# Nanobody design against an EF-hand domain-containing protein

Target sequence: MRGLLMIGAATLLAGCVSSPSLSGTRGAPSFASLQQMCSAQTVDYGNDAQGVYAAMFDAYVANRSGKLSKEDFCAFQTAIAQRHASQGVSTDPQVRNQWVAFFTDQRARALSWRAAVDPTLRNG

Starting nanobody, numbered sequentially along the chain: DVQLVESGGGLVQPGGSLRLSCAASGRTFLLNAMGWFRQAPGKEREFIGAIKLLTDKTYYAVSEKGRFTISRDNSKNTLYLQMNSLRPEDTAVYYCAARKFSTSVSDPDDYDYWGQGTLVTVSS

All structures, and all verdicts on how a change affects binding, are computed rather than measured.

## CDR1 and CDR3 at target Arg109 and Asp72

The first variant is L31F+S102G. In the starting binder, the Leu31 backbone hydrogen-bonds to target Arg109, and Ser102 hydrogen-bonds to target Asp72. The pair brings a predicted gain and becomes the working design.

Phe31 keeps the backbone bond, while Gly102 only grazes target Lys67, Ser69 and Asp72. Binder Arg99 now forms a salt bridge with Asp72, and binder Phe101 adds contacts with target Leu68 and Val117. Glycine may let CDR3 settle more favorably, though this variant alone cannot separate the two changes.

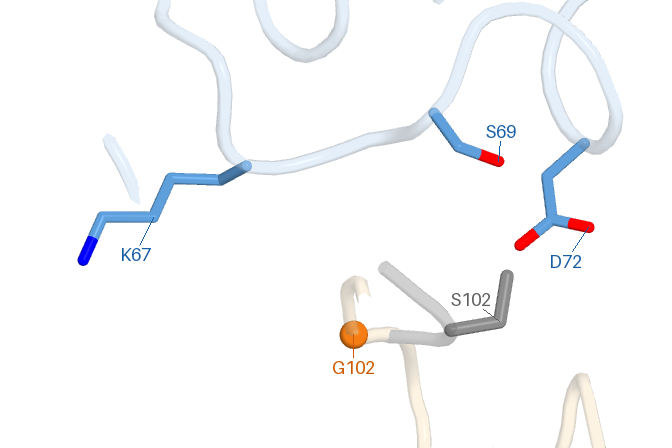
S102G beside target Lys67, Ser69 and Asp72, with the old side chain in gray, the new in orange and target residues in blue. Only one of the repeated predictions is pictured each time, with dashes for its possible hydrogen bonds; only those that persist from model to model count as bonds in the text.

G102S restores serine in place of that lightly contacting glycine, leaving binder Phe31 in place. The variant ranks lower, so Gly102 stays. Serine regains its hydrogen bond to target Asp72, but the binder loses the Arg99 salt bridge and the Phe101 contact with target Val117. This isolates a benefit from glycine and suggests that the fit of the loop matters more than the serine's bond.

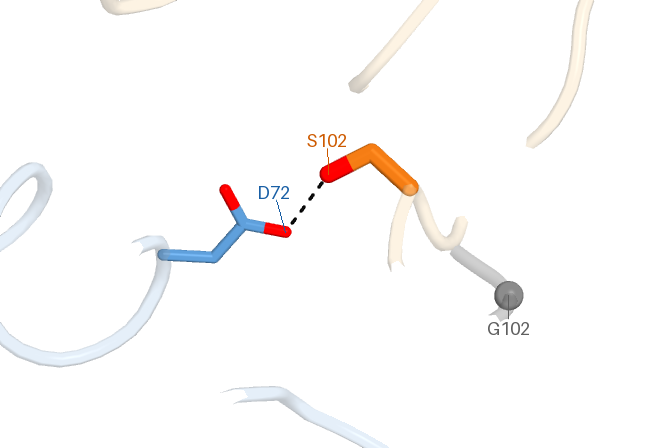
G102S beside target Asp72, with the old binder laid onto the new pose.

F29L+F31Y alters two CDR1 residues whose backbones hydrogen-bond to target Arg109; Phe29 also rests against target Asp105 and Ala108. Predicted binding is reduced, and neither change is kept. Leu29 retains the backbone bond and the Asp105 contact but no longer reaches Ala108, while Tyr31 loses its bond to Arg109. Either loss could loosen the hold on this helix.

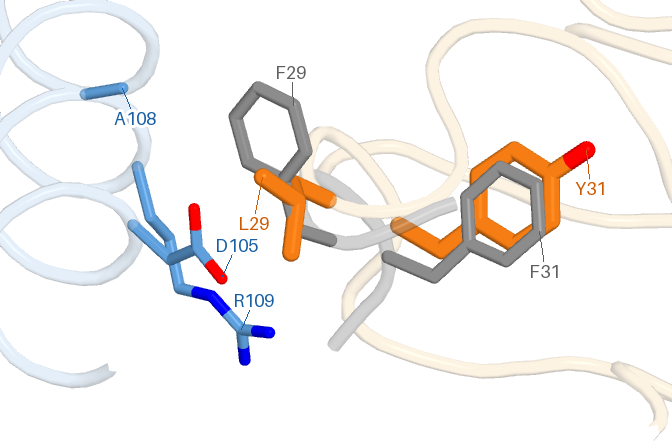
F29L+F31Y with target Asp105, Ala108 and Arg109.

## The surface around target Lys67 and Trp113

F101L replaces a CDR3 ring that lies against target Lys67, Leu68, Trp113, Ala116 and Val117. This variant is predicted to bind better, and Leu101 joins the working design. Leucine keeps Lys67, Leu68 and Trp113 but gives up Ala116 and Val117. The contacts alone do not explain the gain; perhaps a branched aliphatic side chain fits the remaining patch more comfortably.

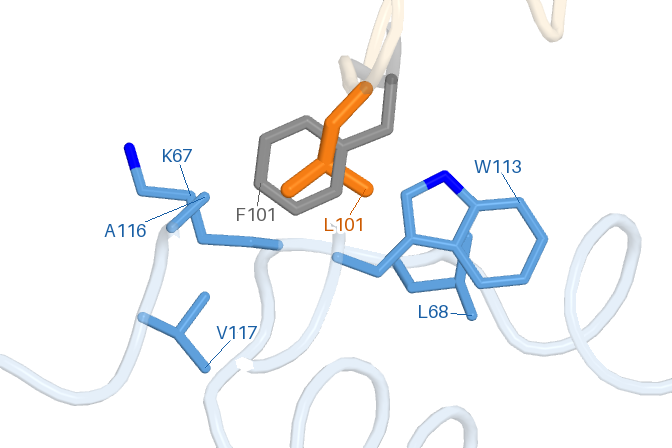
F101L among target Lys67, Leu68, Trp113, Ala116 and Val117, with the old binder laid onto the new pose.

Next door, K100R changes a binder residue that hydrogen-bonds through its backbone to target Trp113. Predicted binding is essentially unchanged, and Lys100 remains. Arginine makes the same bond, as expected for an interaction that does not use the side chain.

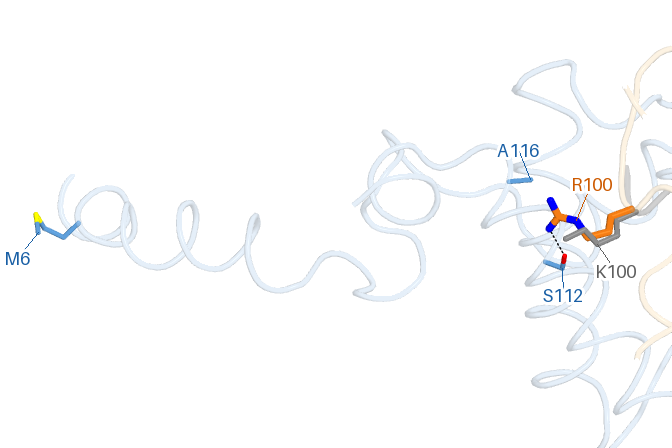
K100R with target Met6, Ser112 and Ala116.

F29N+L54Y spans two binder loops. Phe29 contacts target Asp105, Ala108 and Arg109, while Leu54 in CDR2 sits against target Ala75, Phe76 and Arg109. The result is a large predicted loss, and the pair is dropped.

Asn29 keeps the backbone bond to Arg109 and hydrogen-bonds to Asp105, but the ring's packing is gone. Tyr54 keeps leucine's partners and adds target Trp113. Lost nonpolar contact at 29, crowding at 54, or both could be responsible.

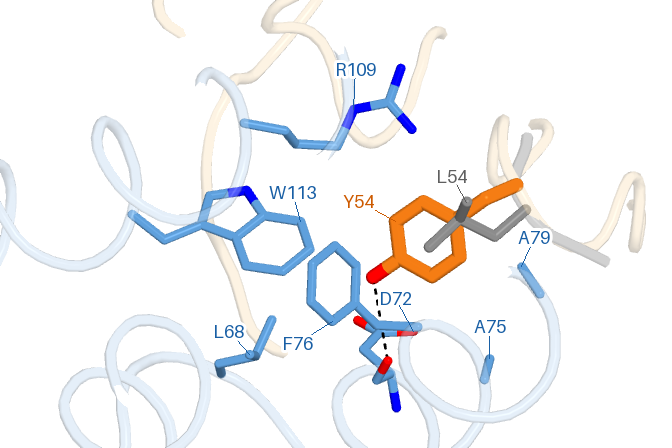
L54Y among target Leu68, Asp72, Ala75, Phe76, Ala79, Arg109 and Trp113.

## CDR3 along the target's Lys67 loop

G102S is now tried alongside binder Leu101, where Gly102 makes only slight contact with target Lys67 and Asp72. The change is predicted to weaken binding and is not adopted. Serine again bonds to Asp72, and binder Leu54 picks up target Trp113, but binder Arg99 loses its salt bridge and Leu101 loses target Leu68. With either residue at 101, serine appears to disturb its neighbors.

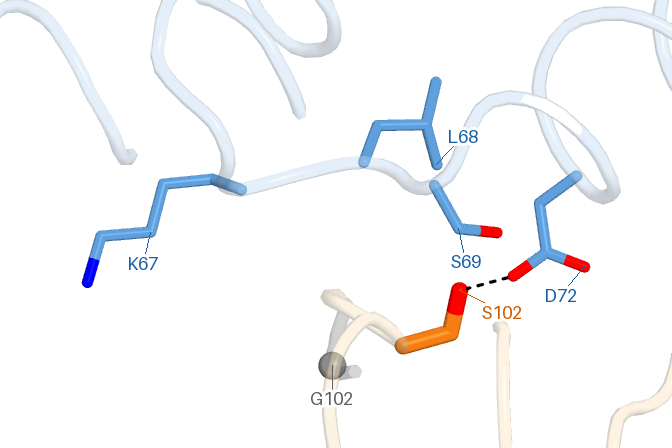
G102S with target Lys67, Leu68, Ser69 and Asp72.

L101V+Y111K shortens the binder leucine that meets target Lys67, Leu68 and Trp113, and replaces a CDR3 tyrosine with no lasting target contact. It ranks below the working design and is set aside. Val101 touches the same residues, Lys111 finds no stable partner, and binder Gly102 gains a backbone-to-backbone bond with Lys67. These contacts leave the loss unexplained. Valine may fill the space less well, or Tyr111 may support the loop's shape.

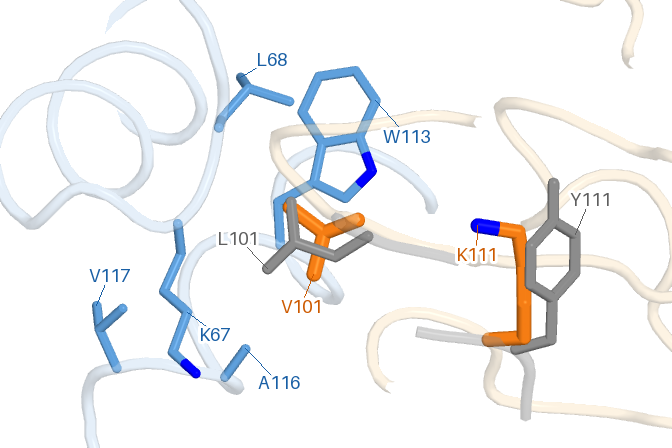
L101V+Y111K with target Lys67, Leu68, Trp113, Ala116 and Val117.

G102K puts a long, positive side chain where the binder's glycine skims target Lys67 and Asp72. Predicted binding is sharply reduced, so glycine is retained. Lys102 makes a backbone-to-backbone bond with Lys67 but also brings the two positive charges close together. Since serine is disfavored too, this position may accommodate side chains poorly, with repulsion adding to the cost for lysine.

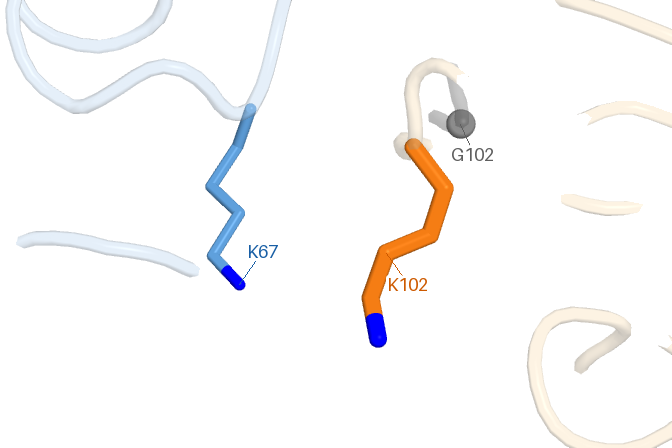
G102K beside target Lys67.

## The target helix carrying Glu71, Asp72 and Ala75

T55V swaps a hydroxyl for a methyl on a CDR2 residue that just brushes target Ala75. Predicted binding is improved, and Val55 is carried forward.

Valine lies against target Glu71, while binder Leu54 gains target Asp72 and Trp113 and loses Phe76. Two polar links disappear: the hydrogen bond from binder Tyr59 to Glu71 and the salt bridge from binder Arg99 to Asp72. Better seating of CDR2 plausibly outweighs them, which also suggests that this bridge is not essential.

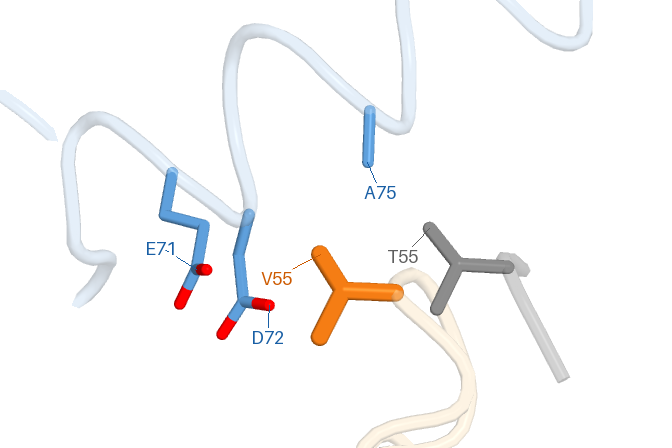
T55V with target Glu71, Asp72 and Ala75.

N32S shortens a CDR1 residue that is now in marginal contact with target Leu68, Asp72 and Trp113. The variant ranks about level, and Asn32 stays. Serine has no persistent target contact, so those glancing interactions probably contribute little.

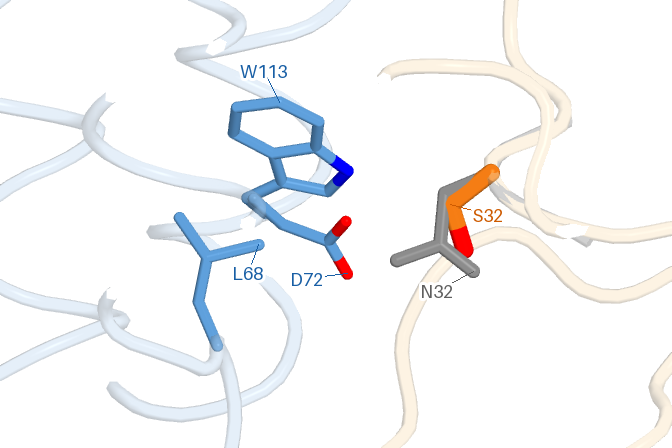
N32S near target Leu68, Asp72 and Trp113.

L54I moves the branch point of the binder side chain nestled against target Asp72 and Trp113. It is predicted to bind worse, and leucine is kept. Isoleucine holds on to Trp113 but exchanges Asp72 for target Ala75 and Arg109. Because the two side chains match in size and are both nonpolar, shape is the likely cause.

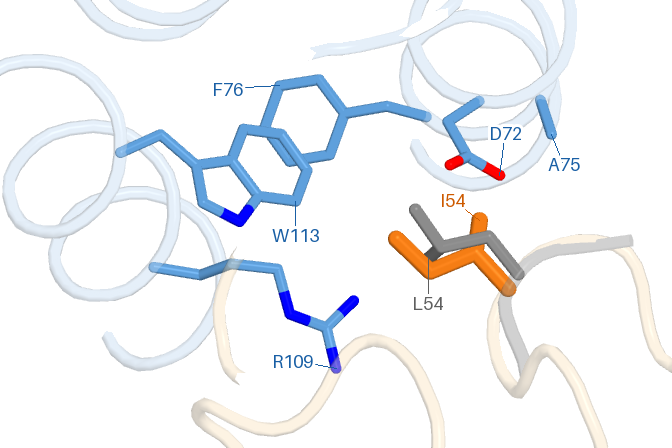
L54I among target Asp72, Ala75, Phe76, Arg109 and Trp113.

## Polar residues near target Trp113, Glu71 and Asp72

K100R returns with binder Val55 present and the Lys100 backbone still bonded to target Trp113. There is no clear predicted gain or loss, and the working design stands. Arginine preserves that bond and adds one to target Ser112, while binder Gly102 gains a backbone bond with target Lys67. The new bonds may only repay the cost of displacing water.

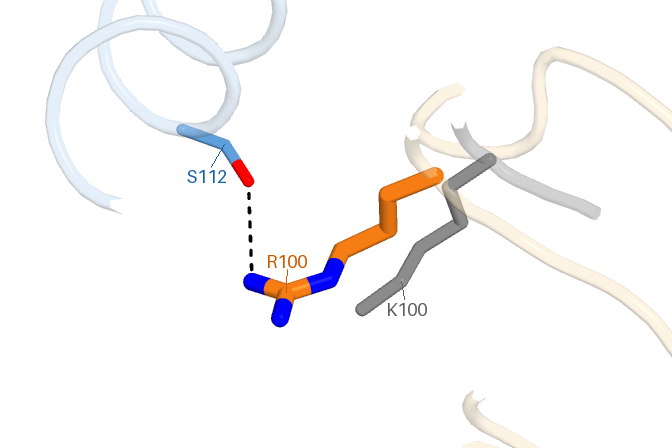
K100R beside target Ser112.

Y59L removes a CDR2 tyrosine that now has only a faint contact with target Glu71. Predicted binding holds about steady, and the change is not taken up. Leu59 makes no consistent contact, which fits a position that has become peripheral.

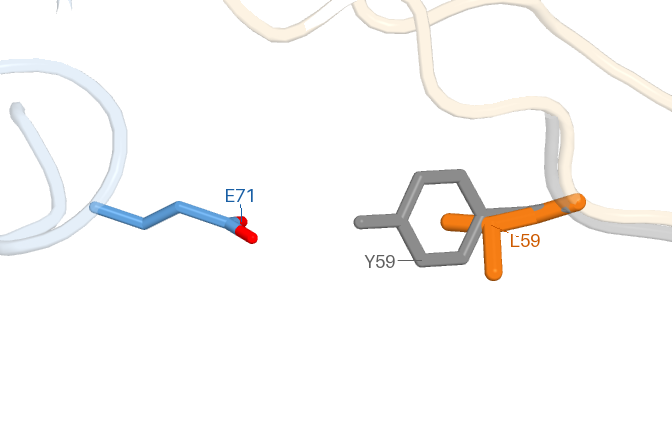
Y59L near target Glu71.

R99E reverses the charge of a CDR3 residue that now scarcely reaches target Asp72. This gives a predicted loss, so Arg99 remains. Glu99 has no stable target partner, binder Lys52 loses its salt bridge to target Glu71, and binder Leu54 loses Asp72. A negative charge probably sits poorly near this acidic pair, even without direct contact.

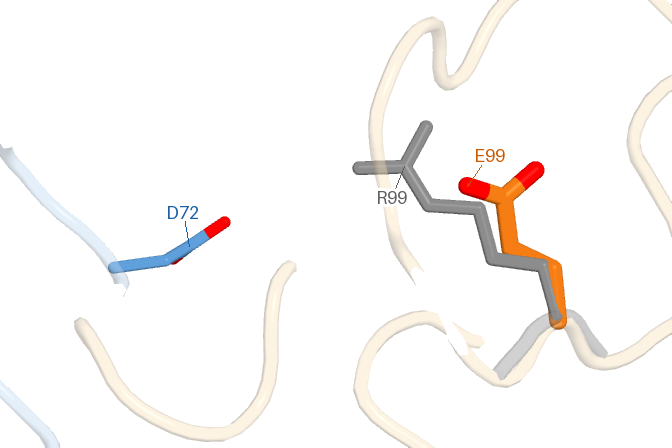
R99E near target Asp72.

## The whole interface

The best design overall is L31F+T55V+F101L+S102G. It ranks far higher than the starting nanobody in predicted binding, and its interface is modelled with moderate confidence.

Final sequence: DVQLVESGGGLVQPGGSLRLSCAASGRTFLFNAMGWFRQAPGKEREFIGAIKLLVDKTYYAVSEKGRFTISRDNSKNTLYLQMNSLRPEDTAVYYCAARKLGTSVSDPDDYDYWGQGTLVTVSS

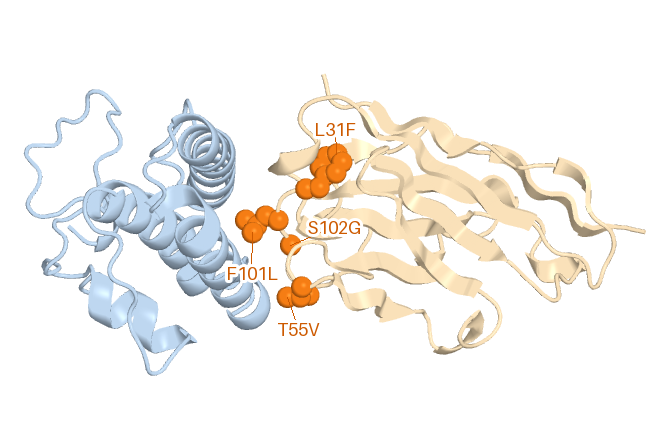
The final complex, with the target in pale blue, the binder in pale orange and side chains that differ from the start as orange spheres.

## What the target wants from a binder

In CDR3, the predictions favor leucine at 101, against target Lys67, Leu68 and Trp113, followed by glycine at 102. Binder Thr103 also leans on Lys67. Position 100 bonds to Trp113 through its backbone and accepts lysine or arginine.

In CDR2, they favor aliphatic side chains flanked by positive charge. Binder Leu54 meets target Asp72 and Trp113, and binder Val55 meets target Glu71. Binder Lys52 forms salt bridges with both acids and Lys57 with Glu71, although neither lysine is varied here.

In CDR1, binder Phe29 covers target Asp105 and Ala108 and bonds through its backbone to target Arg109, which binder Leu30 also contacts. Keeping that ring looks preferable, but its replacements come only with other changes, and the separate effect of L31F is likewise unknown. Binder positions 32 and 59 tolerate the replacements tried.

The predictions argue against serine or especially lysine at binder position 102, glutamate at 99 and isoleucine at 54. Tyrosine at 54 and valine at 101 are suspect only from paired changes. Overall, they favor well-fitting nonpolar side chains and compatible charge over extra hydrogen bonds.